Tuning a minibinder against a PadR-domain protein

The starting design is a 70-residue minibinder that rests its first and third helices against a Microbacterium protein containing a PadR transcription regulator N-terminal domain.

Target sequence: MSVRLSLLAILDRGACYGSQLRAEYERRTGARVNVGQVYTTLERLERDGLVQGAGIDDEARVLWDLTDDGRAEARAWLSGASLVEGRDDVALKLALAVTLPGADVPGILSVQRDATRAALAEVDEELPDAVPAAIVRAARRERLEADLRWLDEVEELAAGAESFDLSEDRPRRGRPARSAV

Starting design: NRLYEKYIEDFDALLAETEGNPEQQALLRRHRAELIALYESGVSDEELERRFDAMMFEWIALVKAQEAAQ

Backbone model:
């Protein structure tokens, strides 16, 4: 979940101190957030003109509030569709591993499957007491179950894969100019 | 439950994340010691929260200064 956008959305309810904002994030999302991430995110939001400090200057207790731009961004985010962005590092690792002679692909799959099952067991033991936490738990549970099905598919794909060596005619990247060799 | 225990965990996490940065380590250790002394002196939760926010703002100012120096 985007910490940046979540903090903006919470601030649309009213100005907060940083510690209050962290507590509201955890209460409203059911997720933990690193304290350093909250405060560095606020600093970057201020630098980007999305929040402003209106705090009591008693050695830096800052009451954070949205700017007009920050409010516009928070409201656009809540009303718009959200798309998942990023790489699946496990998928890239497994794609690479099947090409490497001698890589223990069955072992890599076993470790990943066991970790995924353990995470799913932890999620299944959670008893959320509020709707926000229940929404987050449901999404995580579905993702972990899909990962287990995906790992079964990877195991089938890997059975048909052949590893290969480096190309013999591949030039070195970044090789110096000819006179420097 | 307690704000104090949460803030101590926060300092411990920040100290782990800032290994290799002696300036930030020194600041965070000083702040952590101040938080302990404040708690043992019996300040209210509101005062503890206020002081923690001030400590975090000082830490962010150091982070900003180090980034600007790169």
């Amino acid at each position: 979940m985007s910490v940046r956008l979540s903090l903006l959305a919470i601030l649309d309810r009213g100005a907060c101190y940083g510690s209050q904002l962290r507590a509201e994030y955890e209460r409203r999302t059911g997720a933990r957030v690193n304290v350093g991430q909250v405060y560095t995110t606020l600093e970057r939001l201020e630098r980007d003109g999305l929040v402003q400090g209106a705090g009591i200057d008693d050695e830096a207790r800052v009451l954070w509030d949205l700017t007009d731009d920050g409010r516009a961004e928070a409201r656009a985010w809540l009303s718009g569709a959200s798309l998942v962005e990023g790489r699946d590092d496990v998928a890239l690792k497994l794609a690479l591993a099947v090409t490497l002679p001698g890589a223990d692909v069955p072992g890599i799959l076993s470790v990943q499957r066991d970790a995924t099952r353990a995470a799913l067991a932890e999620v299944d033991e959670e008893l959320p007491d509020a709707v926000p936490a229940a929404i987050v738990r449901a999404a995580r549970r579905e993702r972990l179950e899909a990962d287990l099905r995906w790992l079964d598919e990877v195991e089938e794909l890997a059975a048909g894969a052949e590893s290969f060596d480096l190309s013999e005619d591949r030039p070195r990247r970044g090789r110096p100019a000819r006179s420097a060799v | 439950n307690r704000l104090y225990e949460k803030y101590i965990e926060d300092f411990d996490a920040l100290l782990a994340e800032t290994e290799g940065n002696p300036e930030q380590q020194a600041l965070l250790r000083r702040h952590r010691a101040e938080l302990i002394a404040l708690y043992e002196s019996g300040v209210s939760d509101e005062e503890l929260e206020r002081r923690f926010d001030a400590m975090m703002f000082e830490w962010i100012a150091l982070v900003k200064a180090q980034e600007a120096a790169q």

On helix 1, Lys6 and Asp10 form salt bridges with the target's Glu26 and Arg22, respectively. On helix 3, Asp53 meets the target's Ser19, Tyr39 and Arg61, while Phe52, Met56, Trp59 and Ile60 cover the target helix from Val35 to Glu43. All structures and mutation effects here come from computational prediction, not measurement. Each mutant is compared with the working design, the best sequence so far.

What does E17P/K64T do?

Result: Predicted affinity is about the same, so the starting design stays. Pro17 gives up a hydrogen bond to target Asn34, and Thr64 only grazes target Glu43, where lysine packed. Neither contact appears essential.

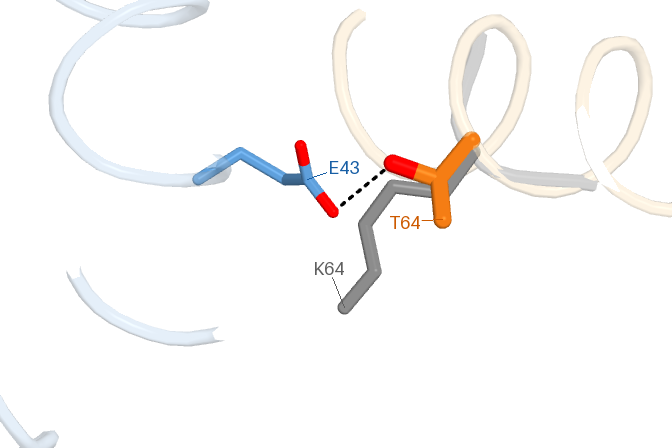
K64T beside target Glu43, with the old side chain overlaid in gray, the new one in orange and the target residue in blue. Here and below, any dashes link polar atoms that lie close in one sampled model; the text counts only contacts that most of the models share.

How does D10N/E17D fare?

Result: It is expected to reduce affinity sharply, and no reliable binding arrangement emerges. Since position 17 just tolerated proline, suspicion falls on Asn10, which lacks the charge that paired Asp10 with target Arg22.

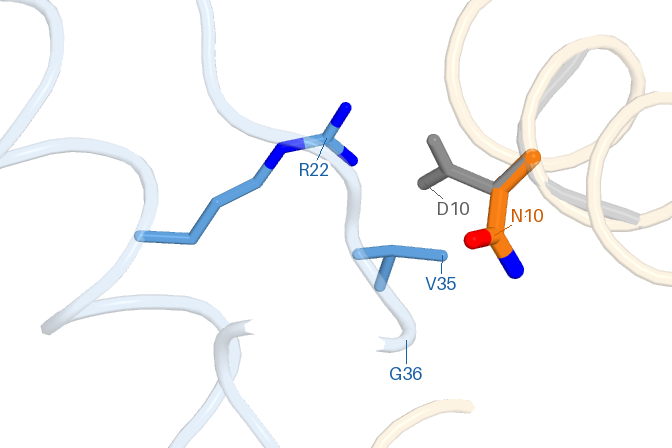
D10N, overlaid on the earlier pose, with target Arg22, Val35 and Gly36.

And D10E/E17M?

Result: This too is expected to reduce affinity greatly, leaving the binder's placement uncertain. Glu10 keeps the charge but is longer, so the fit against target Arg22 and Val35 may depend on length as well. Met17 could also contribute.

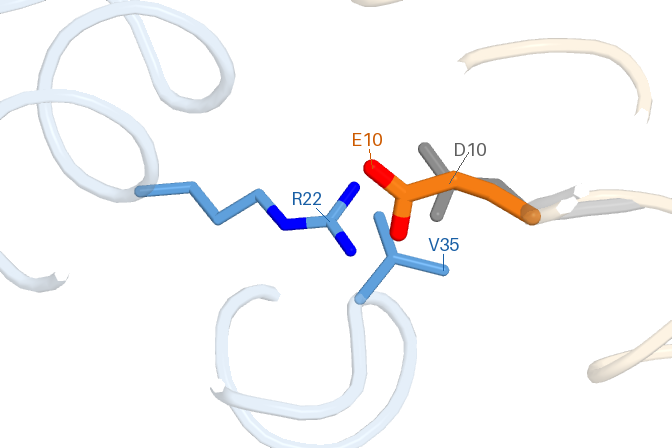
D10E, overlaid on the earlier pose, with target Arg22 and Val35.

What about K6R/R50A?

Result: The pair is expected to enhance affinity and enters the working design. Arg6 keeps the bridge to target Glu26 and adds packing against target Arg32, which now pairs with binder Glu9. Ala50 removes a positive charge beside target Arg61, plausibly easing repulsion. Binder Glu49 trades target Ser19 for Tyr17 and Arg61. Either mutation could drive the gain.

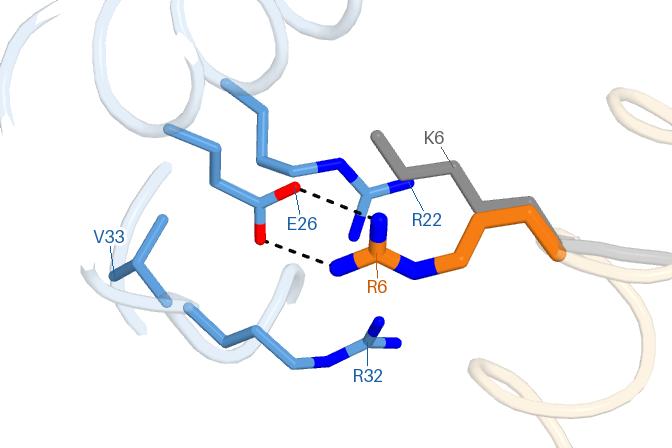
K6R among target Arg22, Glu26 and Arg32.

What happens with D53K/I60Y?

Result: A large reduction in affinity is expected, with no dependable pose. Asp53 had hydrogen-bonded to target Tyr39 and the Val62 backbone. Lysine would bring positive charge near target Arg61, and Tyr60 may crowd the helix that isoleucine covered.

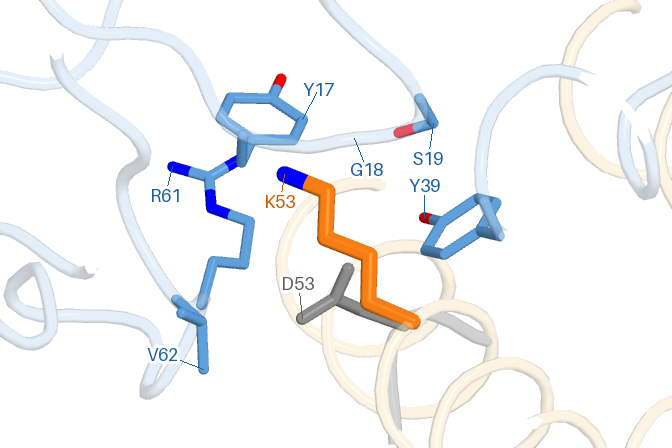
D53K, overlaid on the earlier pose, with target Tyr39, Arg61 and Val62.

How does R6W/K64H compare?

Result: It is expected to reduce affinity steeply, and the binder cannot be placed with confidence. Tryptophan cannot replace Arg6's salt bridge to target Glu26, a likelier cause than the change at position 64, which earlier tolerated threonine.

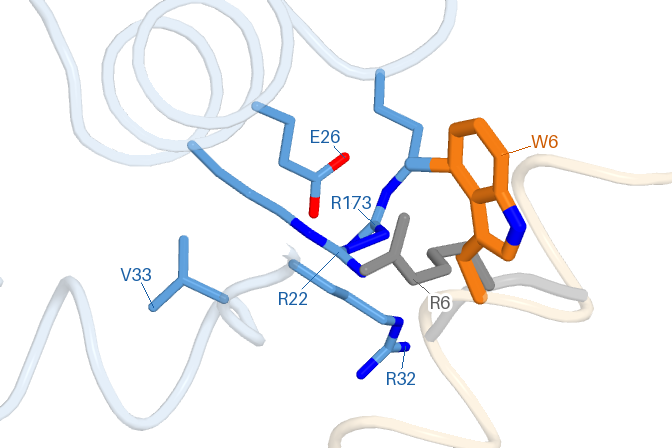
R6W with target Arg22, Glu26 and Arg32.

What comes of Y7E/E9Y?

Result: These mutations are expected to reduce affinity. Tyr9 offers target Arg32 a hydrogen bond in place of a salt bridge, possibly a poorer match for its charge. Glu7 loses tyrosine's light contact with target Ser19 and Arg22.

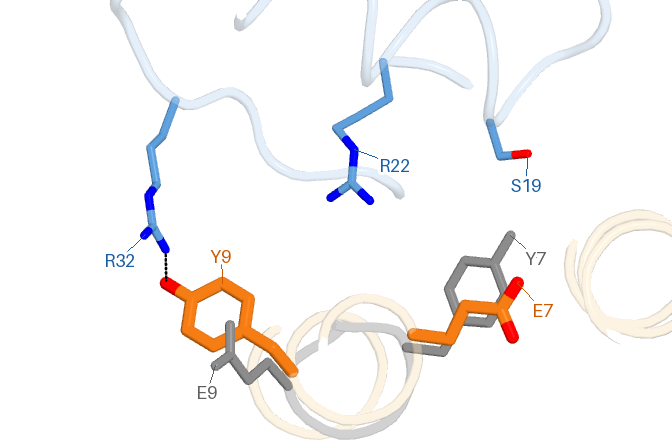
Y7E/E9Y near target Ser19, Arg22 and Arg32.

Does E17H/D53Y change things?

Result: Predicted affinity falls heavily, and the pose is unresolved. Glu17 was only brushing target Asn34, so the more probable cause is a bulky ring in Asp53's polar site beside target Tyr39 and Val62.

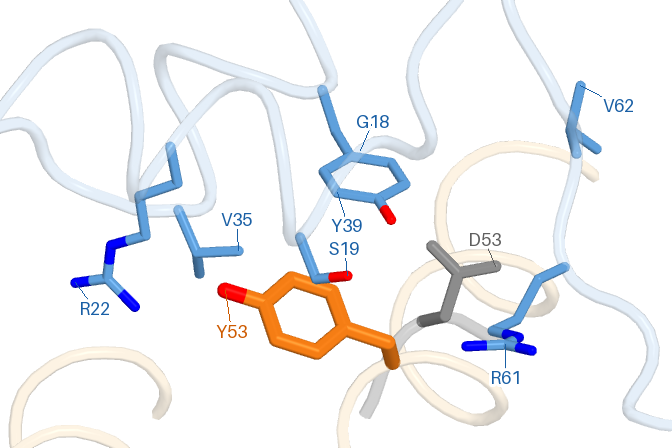
D53Y with target Ser19, Tyr39, Arg61 and Val62.

What is the effect of E49D/I60L?

Result: It is expected to enhance affinity, and both mutations carry forward. The shorter Asp49 keeps its links to target Tyr17 and Arg61 while adding packing against Tyr17. Leu60 lies against target Thr40 and Glu43, and binder Phe57 picks up contact with target Tyr39. The same chemistry seems to fit better in slightly different shapes.

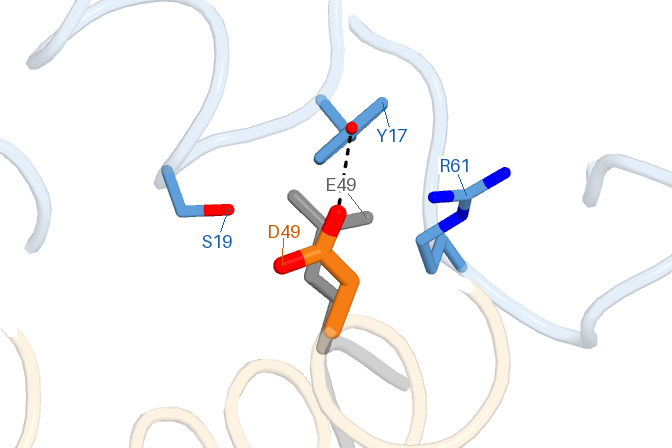
E49D beside target Tyr17, Ser19 and Arg61.

How about R2E/V63Y?

Result: Enhanced affinity is expected, making this the working design. Val63 had no consistent partner, whereas Tyr63 reaches target Thr40 and hydrogen-bonds to Arg44. That probably explains the gain, though Glu2, without any stable contact, could act through overall charge.

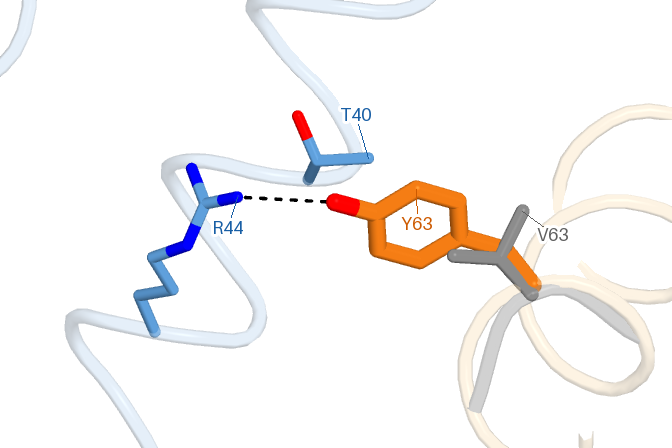
V63Y with target Thr40 and Arg44.

Where does E9D/D53V lead?

Result: The pair is expected to reduce affinity severely and yields no trustworthy pose. Valine's side chain cannot make Asp53's hydrogen bonds, and the shorter Asp9 may struggle to reach target Arg32.

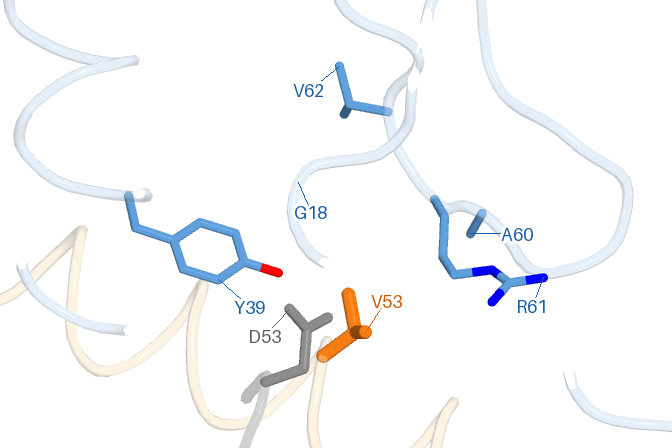
D53V with target Tyr39, Arg61 and Val62.

What does D49W/L60A do?

Result: It is expected to reduce affinity greatly. Trp49 lies against target Tyr17, Ser19 and Arg61 but forfeits the salt bridge, while Ala60 scarcely reaches the helix that leucine covered. New hydrogen bonds to target Ser19 apparently do not compensate.

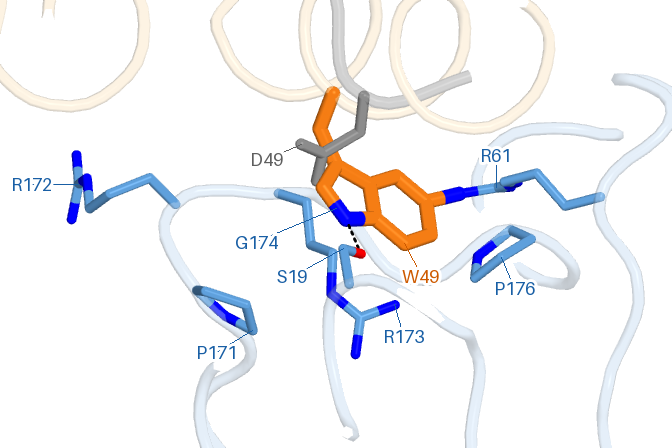
D49W with target Ser19, Arg61 and Arg173.

How does Y7T/M56P fare?

Result: A steep loss of affinity is predicted, with no settled placement. Tyr7 had been hydrogen-bonding to target Ser19, and Met56 rested on target Tyr39. Proline removes that packing side chain and may also distort helix 3.

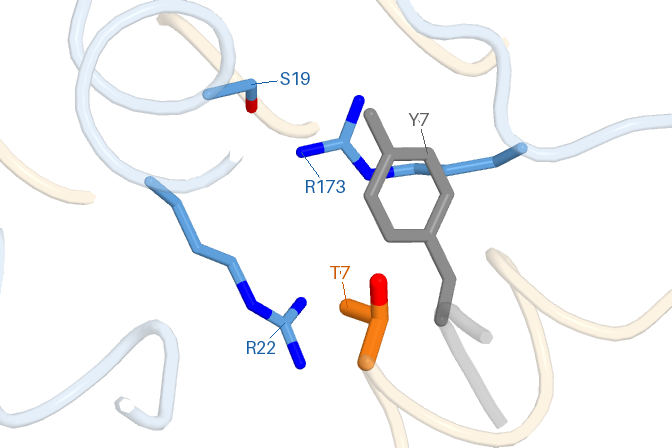
Y7T near target Ser19, Arg22 and Arg173.

And L14N/D53H?

Result: This mutant is expected to reduce affinity sharply. His53 still hydrogen-bonds to target Tyr39 but loses the Val62 backbone bond and the negative charge near Arg61. Asn14 gains a hydrogen bond to target Asn34 as binder Glu17 loses its own, so that contact may add little.

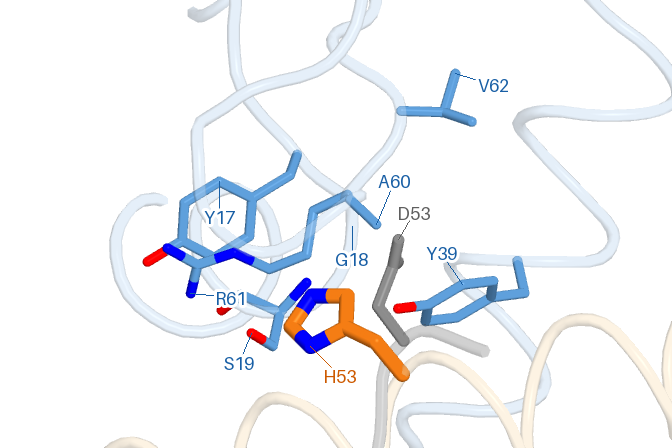
D53H among target Tyr17, Tyr39, Arg61 and Val62.

What happens with R6L/E46R?

Result: Reduced affinity is expected, despite a new salt bridge from Arg46 to target Glu59. Leu6 touches target Arg22, Arg172 and Arg173 but cannot pair with Glu26, and binder Glu9 loses its bridge to target Arg32. Those losses seem to outweigh the gains.

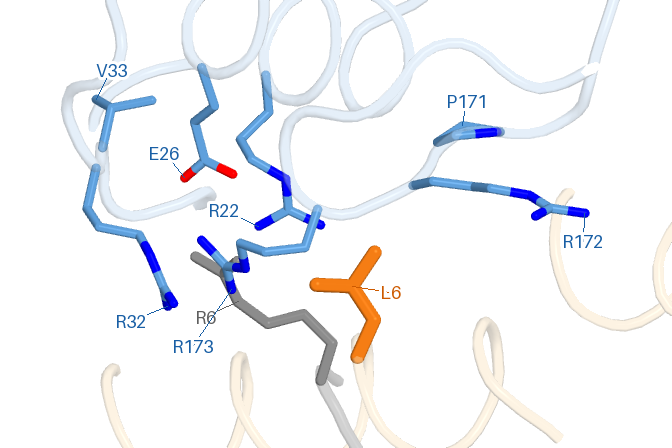
R6L with target Arg22, Glu26, Arg172 and Arg173.

What about R6Q/D49R?

Result: Together they are expected to reduce affinity by a wide margin. The salt bridges to target Glu26 and Arg61 both disappear. Arg49 only skims target Ser19, perhaps repelled by the arginine that aspartate attracted.

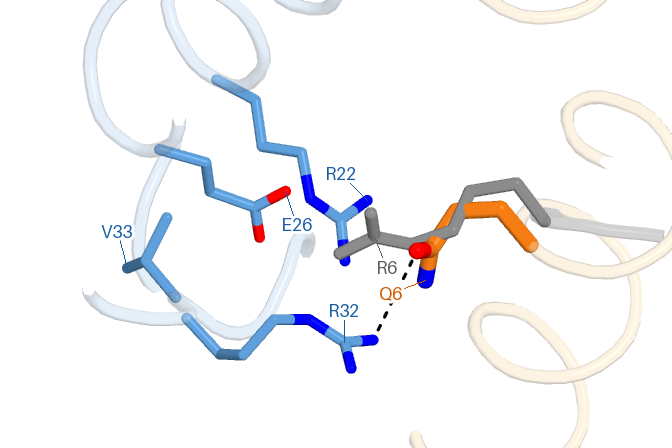
R6Q with target Arg22, Glu26 and Arg32.

How does A50K/D53E compare?

Result: It is expected to reduce affinity. Glu53 keeps the bond to the target's Val62 backbone but loses the one to Tyr39. Lys50 gains a hydrogen bond to the target's Glu59 backbone, yet restores a possibly unfavorable positive charge beside Arg61.

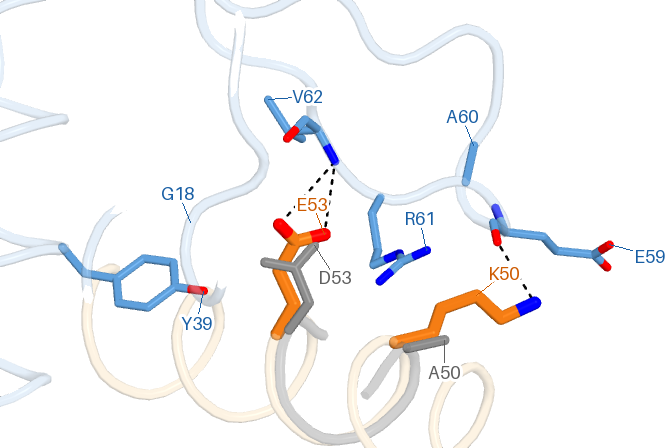
A50K/D53E with target Tyr39, Glu59, Arg61 and Val62.

What comes of A13Q/F57L?

Result: The pair is expected to enhance affinity and is kept. The contacts do not explain why. Gln13, like alanine, hardly meets target Asn34. Leu57 retains target Tyr39 and Val62 but loses Trp64, and binder Tyr7 lets go of target Ser19.

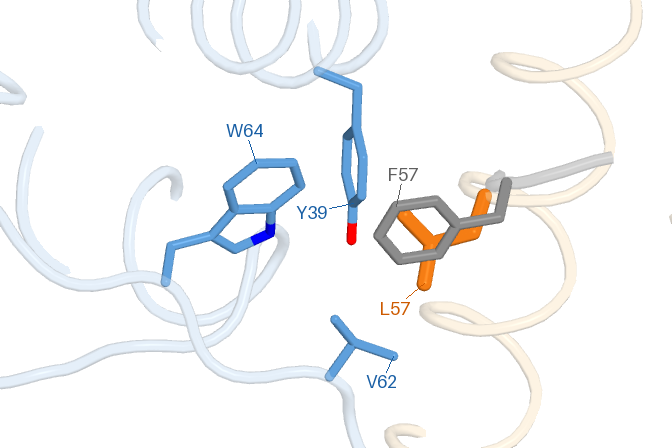
F57L beside target Tyr39, Val62 and Trp64.

That mutant is the best design overall, carrying R2E/K6R/A13Q/E49D/R50A/F57L/I60L/V63Y. Its interface is confidently modelled, and its predicted affinity is far higher than that of the starting design.

Final design: NELYERYIEDFDQLLAETEGNPEQQALLRRHRAELIALYESGVSDEELDARFDAMMLEWLALYKAQEAAQ

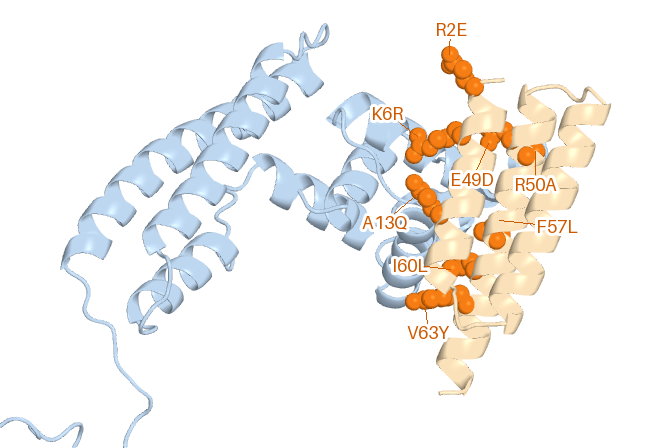
The final complex, with the target in pale blue, the binder in pale orange and the mutated side chains as orange spheres.

What does this target want from a binder? Mutations came in pairs, so preferences at single positions are inferences. On helix 1, the predictions favor complementary charges: arginine at 6 for target Glu26, glutamate at 9 for target Arg32 and aspartate at 10 for target Arg22. On helix 3, they favor short acids at 49 and 53, facing target Tyr17, Tyr39, Arg61 and Val62, with a small neutral residue at 50. Every mutant that replaces Asp53 lowers predicted affinity, and the one with glutamate does so least.

The favored designs also cover the target helix around Val35, Tyr39 and Thr40 with hydrophobic side chains, namely binder Phe52, Met56, Leu57, Trp59 and Leu60, and extend a tyrosine from 63 to target Arg44. Binder positions 17 and 64 look more forgiving. The predictions argue against removing the helix 1 salt bridges, placing positive charge near target Arg61, putting bulky rings at binder positions 49 or 53, making 60 much larger or smaller, or inserting proline into the middle of helix 3.